Designing a minibinder against a four-helix bundle

The surface to keep in mind is a stretch of neighbouring helices on a four-helix bundle protein from the Patescibacteria group. It mixes hydrophobic and aromatic side chains with polar groups and lysines, and a helical minibinder of 74 residues lies across it.

The target sequence: MNVIHTIKQVYSALYQTGNKLTKRDKLGIHAQIENIALEIMSDIINASISNKILKQTYLEHSRTSLEILKHLVRTEYELKIIDQKTYIRIEGLLIETSKQINGWLKYITQNPTK

The starting binder: MSEEEKKKKTLAIAKLLAAMFQEARKQGDPEAIFKAIDDFDDLVYNNGDPWIDVDVGDFFFDLDDDDDDDLDDQ

The predicted pose of the binder on its target:
């Protein structure tokens, strides 16, 4: 399963979760979460089409954004905005995305020259 | 078609899909966003880049090593 597919599952789960939330939470913290997920998708897409130097830059940015996303999703769970089952599912997908991004970065740095 | 021509064509399609994704995002249209993501996912799947699909569990150990170096317990 490629990282595009994994981040697609993240966004899909977040979007479906948003449909269950109060208007305040859907338009507040959850809207920020959905936007960060789309920013990560944008970084991954741009990495796919860019040269090696830009590819590394996009992937490093996505890794930072992914850490912010993990924190905000945890905050949603701690504030009782999402239940434990939802949190565990989304957290698992975020961890998998993180591993895939790190694997991509490691591959790029271990195959340095063209 | 040569491998070089395949890569060039795939890159051109990927750039088109990237632009469609950014436009869908700007419009705030969730169906357009999902379609652009699906199309990009299909492009990647059909080109079979195995390093994207690799189980990165092995790379997880590199992250854990950093956590163990804090203490001089010895």

Nothing here has been measured: every structure and every effect on binding comes from computational prediction. All edits are to the binder, and target residues are always identified as such.

1. We begin with L11F and A18V in helix 1, D38Q in helix 2 and L63S in helix 3. L11 touches target I49, A18 grazes target I45 and I49, D38 forms a salt bridge with target K8, and L63 brushes target N102. The modelled interaction holds about level, so we keep the starting design. In a shifted pose, V18 meets both isoleucines more fully and Q38 hydrogen-bonds to the lysine, perhaps standing in for the salt bridge.

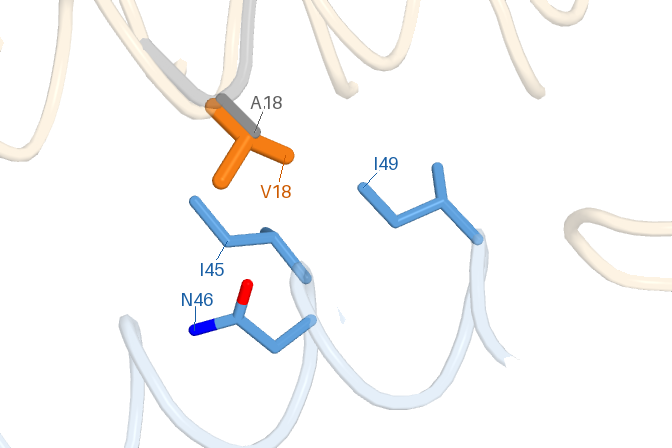
A18V beside target I45, N46 and I49, with the old side chain gray, the new one orange and target residues blue. The close-ups each come from a single predicted structure, whose polar contacts are dashed; some don't hold up in repeat predictions, and the text doesn't count them.

2. Next come F40A, D53E and F59D. F40, in helix 2, rests against target I4, I45 and S48. In helix 3, D53 touches target N2, and F59 target G103 and K106. The modelled interaction gets much weaker, and the binder cannot be placed reliably. Removing two aromatic rings probably costs hydrophobic burial, though we cannot separate the edits.

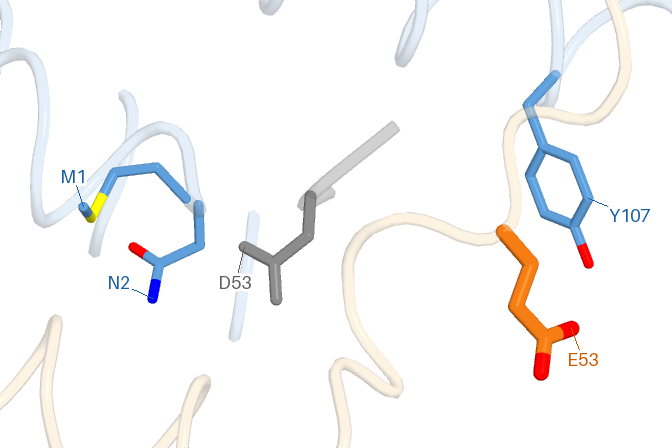
D53E overlaid on the earlier pose, with target M1, N2 and Y107.

3. This variant combines A14P, F21L and F59L. In helix 1, A14 skims target I49 and F21 spans target L38, M41, S42 and I45, while F59 meets target G103 and K106. The result is a far weaker modelled interaction with no dependable pose. Proline may disrupt the helix, and leucine may not fill the space a ring leaves.

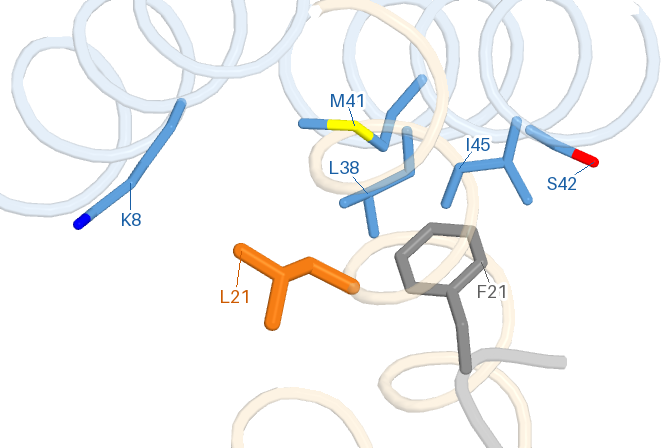
F21L overlaid on the earlier pose, with target L38, M41, S42 and I45.

4. Now take L11M, Q22E, P30V and A32G. L11 touches target I49, Q22 hydrogen-bonds to target S42, P30 lies against target Y15, and A32 has no regular partner. The modelled interaction gets stronger, and this becomes the best design so far. The edited positions keep their partners, but the pose shifts: I37 reaches target I4 and F34 leaves target Y15. Replacing proline may help helix 2 settle, although the contacts single out no cause.

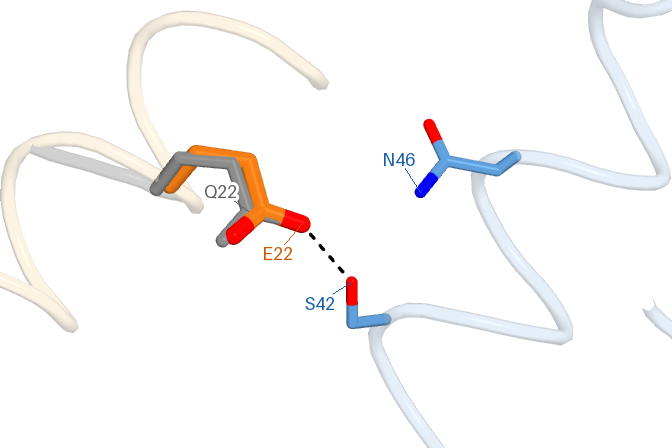
Q22E beside target S42 and N46.

5. On that design we try W51F, D55L and D58S. W51, in a loop, now touches target S48, D55 hydrogen-bonds to the backbone of target M1, and D58 has no lasting contact. These edits strengthen the modelled interaction and are carried forward. F51 only grazes the serine, L55 meets target N2, and S58 meets target Q100. The binder also shifts, giving D53 a salt bridge to target K55 and a hydrogen bond to target W104. Better seating of helix 3 may explain the gain.

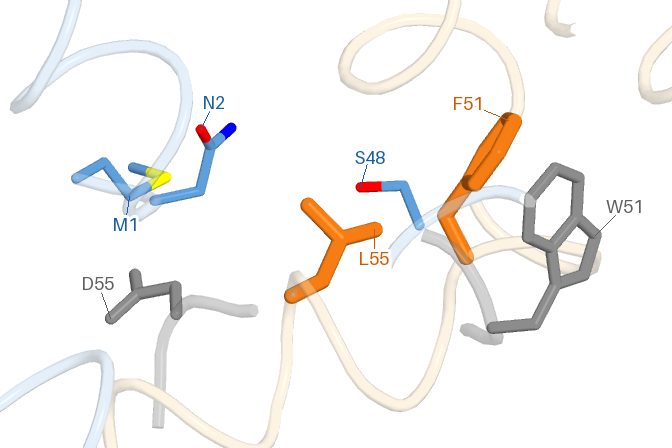
W51F and D55L with target M1, N2 and S48.

6. Consider F40Y, D53W and S58H. F40 contacts target I4, I45, S48 and I49, D53 engages target K55, W104 and Y107, and S58 touches target Q100. The modelled interaction weakens sharply, leaving the placement uncertain. Tryptophan cannot form the salt bridge, and a tyrosine hydroxyl may sit poorly among isoleucines.

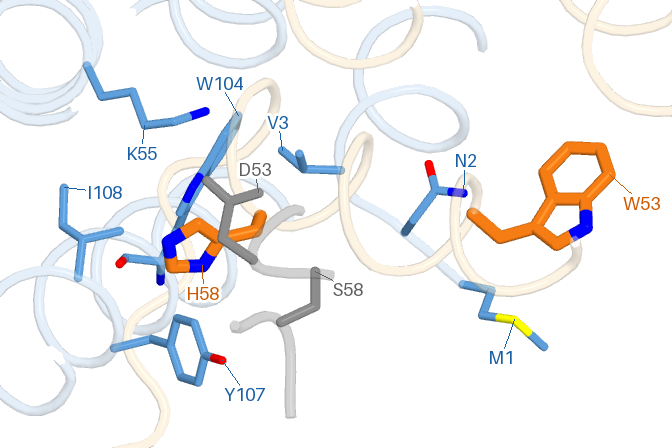
D53W and S58H overlaid on the earlier pose, with target N2, K55, W104 and Y107.

7. Here the edits are F40L, I52L, V54I and F61V. F40 occupies its isoleucine patch, I52 brushes target Y107, V54 touches target I4, S48 and W104, and F61 meets target K99. There is little change in the modelled interaction, and the edits are set aside. L40 still reaches target I4 and I45, and I54 retains target W104, so conserving hydrophobic character seems sufficient.

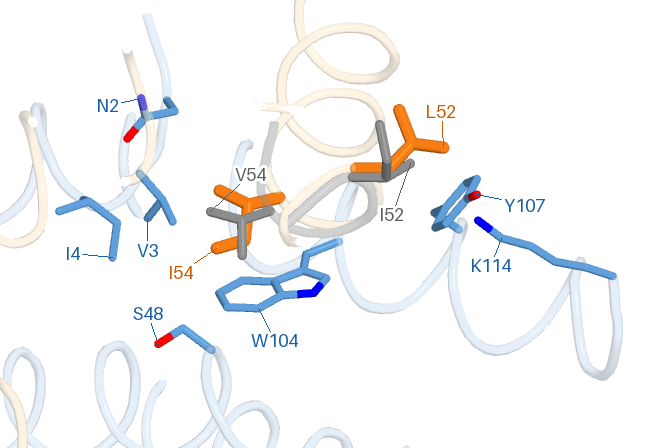
V54I and I52L with target I4, S48, W104 and Y107.

8. We turn to E22V, V30A and I52V. E22 hydrogen-bonds to target S42, V30 touches target Y15, and I52 skims target Y107. The modelled interaction stays much the same, so nothing is adopted. A30 still reaches the tyrosine. V22 loses the hydrogen bond, which is either dispensable or offset as F21 gains target L38 and R25 bonds to the backbone of target N35.

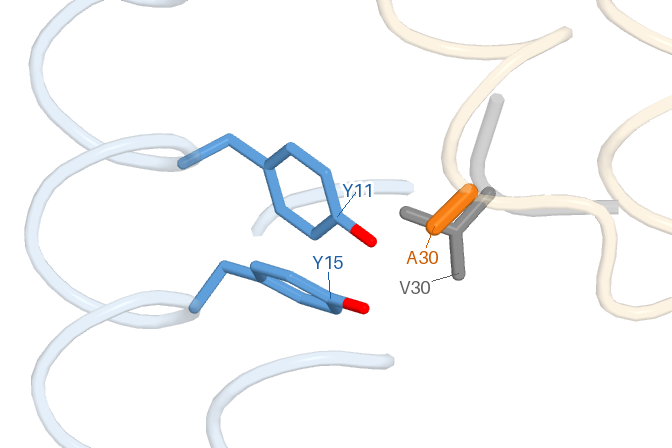
V30A beside target Y11 and Y15.

9. Now we have F21I, R25E, V30A and F34Y. F21 covers target M41, S42 and I45, R25 touches target L38, V30 meets target Y15, and F34 lies along target Y11 and S12. A much weaker modelled interaction follows, without a trustworthy pose. Since V30A was tolerated before, suspicion falls on the others, particularly the lost ring at 21 and a charge reversal near target E39.

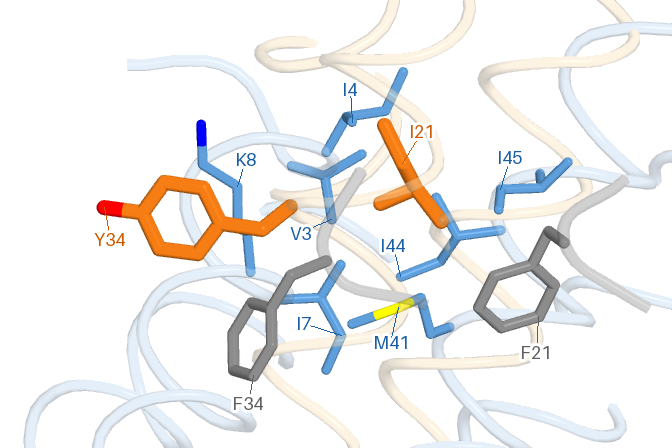
F34Y and F21I overlaid on the earlier pose, with target I4, K8, M41 and I45.

10. This variant carries I37F, D41E and G48P. I37 touches target I4, K8, M41 and I45. D41 lies against target I4, hydrogen-bonds to target H5 and pairs with target K8, while G48 sits in a loop without steady contact. The modelled interaction grows stronger, giving a new best design so far. F37 additionally reaches target I7, and E41 preserves the aspartate's contacts. Fuller packing could contribute, as could a loop stiffened by proline.

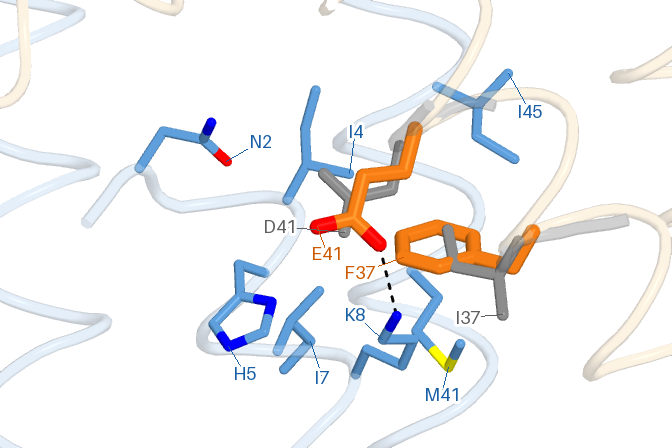
I37F and D41E with target I4, H5, I7, K8, M41 and I45.

11. Next we try K8A, R25K and V54A. The binder's own K8 has no regular partner, R25 touches target L38 and E39, and V54 meets target I4 and W104. The modelled interaction hardly moves, and we leave these behind. K25 trades target E39 for a hydrogen bond to target S42, and A54 keeps only the tryptophan, suggesting some latitude at both positions.

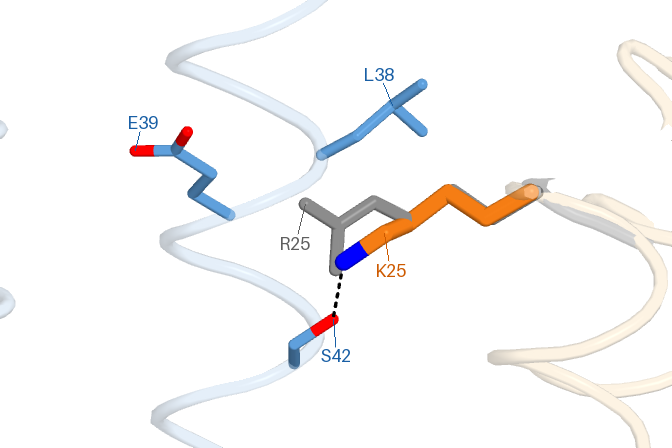
R25K with target L38, E39 and S42.

12. V54A returns alongside F59D and D62A. V54 touches target I4 and W104, whereas F59 and D62 have no persistent contacts in this design. With the modelled interaction essentially unchanged, the best design so far stands. D59 hydrogen-bonds to the backbone of target M1. F59D was also in variant 2, but the ring was then at the interface, so its cost may depend on the pose.

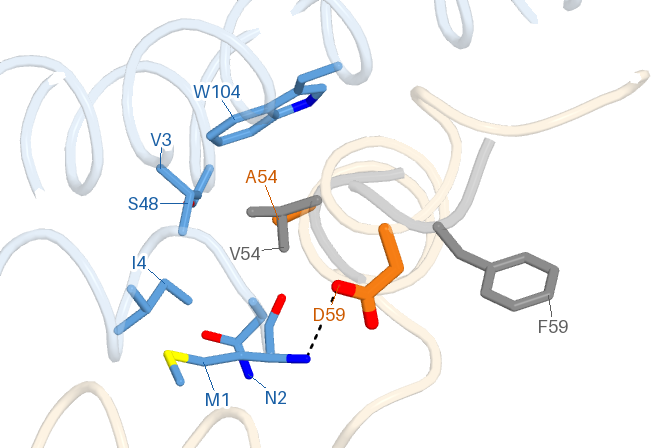
V54A and F59D with target M1, I4 and W104.

13. Take D38I, L55M and D64E. D38 and D64 form salt bridges with target K8 and K106 respectively, and L55 touches target N2. The modelled interaction is about as strong as before, and the edits are dropped. M55 keeps its partner, but both salt bridges disappear. Exposed ion pairs often contribute little, and E41 remains available to the target's K8.

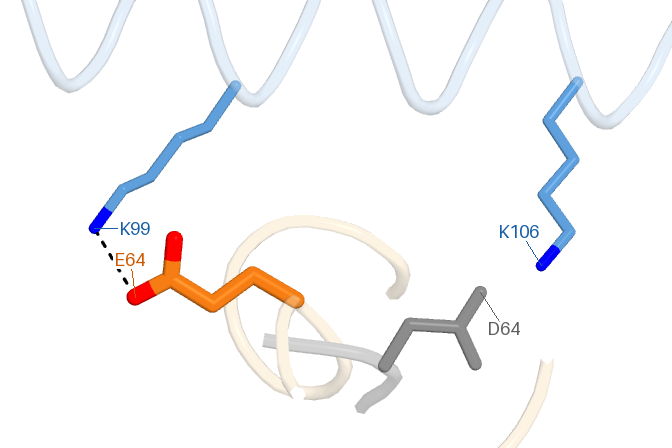
D64E with target K99 and K106.

14. The edits now are K15R, I33A and D38N. K15 grazes target I49, I33 touches target L38, and D38 pairs with target K8. We see no real difference in the modelled interaction and keep none of them. N38 hydrogen-bonds to the lysine and A33 loses contact, while V30 gains target Y11 and F60 gains target K106. Small losses and gains may cancel.

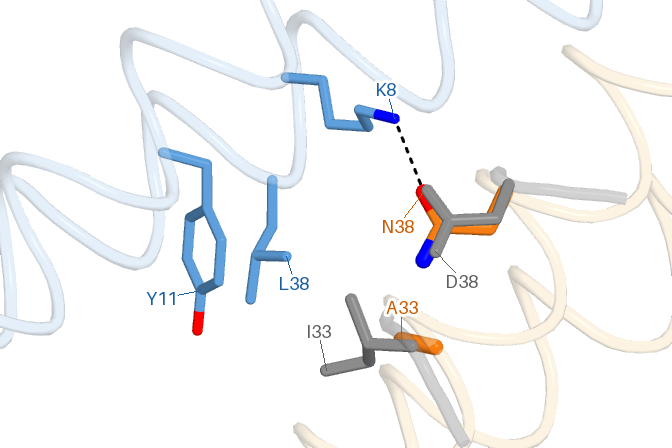
D38N and I33A with target K8, Y11 and L38.

15. Consider R25K, F37V and F61Y. R25 touches target L38 and E39, F37 spans target I4, I7, K8, M41 and I45, and F61 meets target K99, N102 and G103. The modelled interaction comes out level, so the best design so far remains. V37 keeps only target K8 and M41, though F40 regains target I49 and E41 bonds to target N2. This cautions against crediting the ring at 37 alone for variant 10.

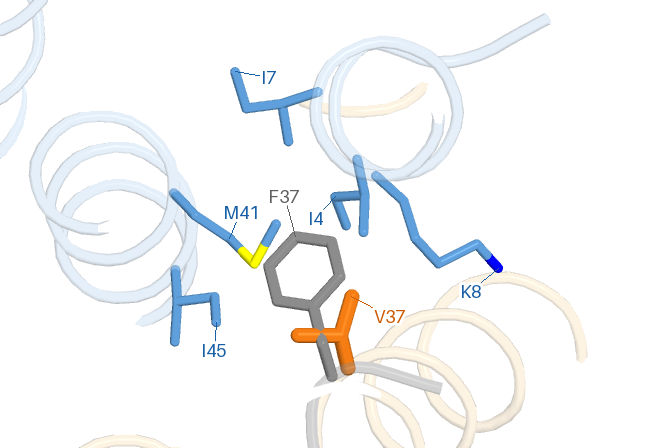
F37V with target I4, I7, K8, M41 and I45.

16. Here we combine F21V, V30K, F37M and D53W. F21 and F37 share target M41 and I45, V30 touches target Y15, and D53 engages target K55, W104, Y107 and I108. The modelled interaction becomes far weaker, with no reliable arrangement of the chains. Losing the ring at 21 or the salt bridge at 53 is a plausible cause, since each recurs in earlier large losses.

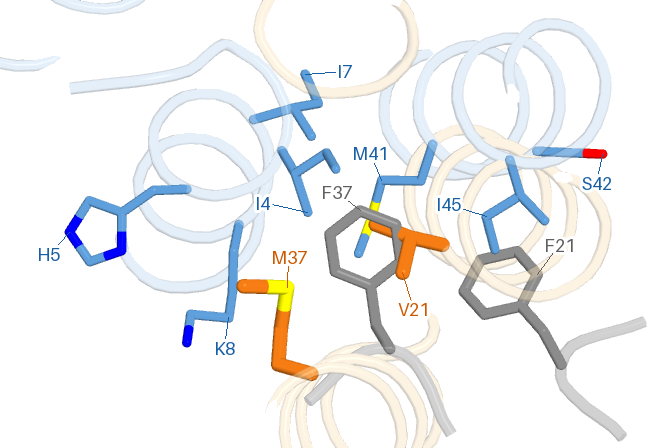
F37M and F21V overlaid on the earlier pose, with target I7, M41, S42 and I45.

17. Next are K15E, F37Y, F40V and F51L. K15 skims target I49, F37 and F40 share target I4 and I45, and F51 touches target S48. Together these weaken the modelled interaction greatly, and the pose is unresolved. Valine may be too short at 40, where leucine sufficed, and the hydroxyl at 37 may be costly to bury.

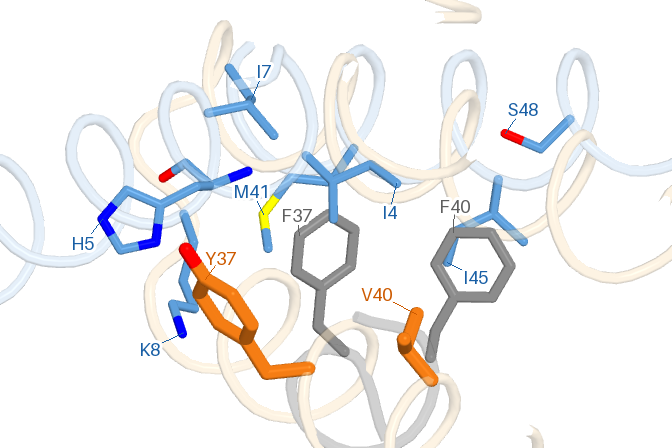
F37Y and F40V overlaid on the earlier pose, with target I4, I7, M41, I45 and S48.

18. We move to F40Q, F51I and D53M. F40 rests on target I4, I45 and S48, F51 shares that serine, and D53 bonds to target K55 and W104. The modelled interaction is much weaker, and no credible pose emerges. The chemistry looks mismatched, with a polar amide facing isoleucines and an uncharged side chain facing lysine.

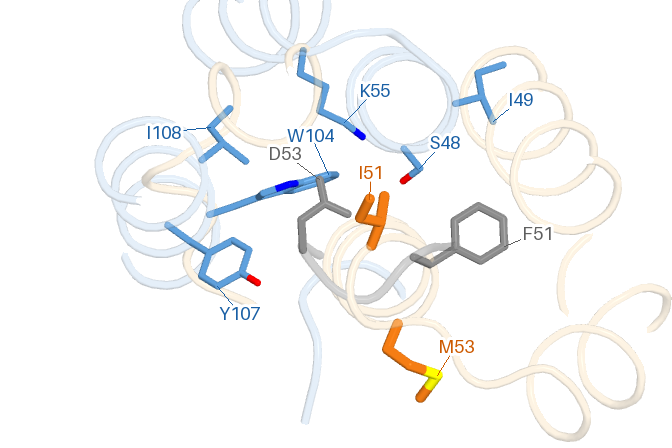
D53M and F51I overlaid on the earlier pose, with target S48, K55, W104 and Y107.

19. Now take F21R, E41S, V54L and F61Y. F21 covers target M41, S42 and I45, E41 bonds to target H5 and K8, V54 touches target I4 and W104, and F61 meets target K99, N102 and G103. The modelled interaction weakens drastically, and the binder's position is uncertain. F61Y was tolerated earlier, so likelier causes are a charge on the hydrophobic patch and the loss of the acid at 41.

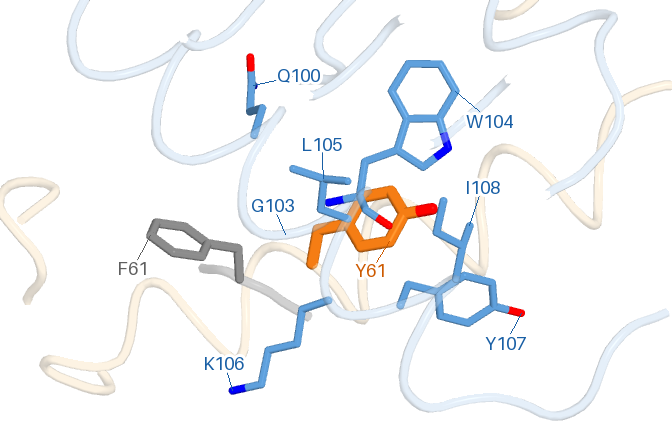
F61Y overlaid on the earlier pose, with target Q100, G103, W104 and K106.

The overall best is variant 10, which accumulates L11M, Q22E, P30V, A32G, W51F, D55L, D58S, I37F, D41E and G48P. Its modelled interaction is far stronger than the starting design's, and its interface is predicted with confidence.

Its sequence: MSEEEKKKKTMAIAKLLAAMFEEARKQGDVEGIFKAFDDFEDLVYNNPDPFIDVLVGSFFFDLDDDDDDDLDDQ

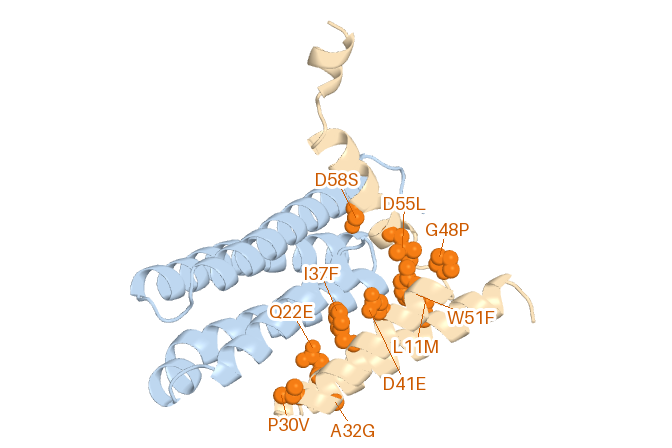
The whole final complex, with the target pale blue, the binder pale orange and side chains that differ from the start as orange spheres.

So what does this target want? The predictions favor hydrophobic cover over its I4, I7, M41 and I45, supplied by binder positions 21, 37 and 40. Phenylalanine is the choice at 21, where every replacement came with a large predicted loss. Position 40 takes phenylalanine or leucine, and 37 takes phenylalanine but tolerates valine.

Around that patch, they favor aspartate at binder 53, facing target K55 and W104, and an acid at 41, facing target H5 and K8. Binder positions 22, 38, 54, 61 and 64 appear more forgiving.

They argue against polar or charged groups on the hydrophobic patch, small side chains at 40, and replacing D53. Because the edits came in groups, each of these preferences is an inference from recurring patterns.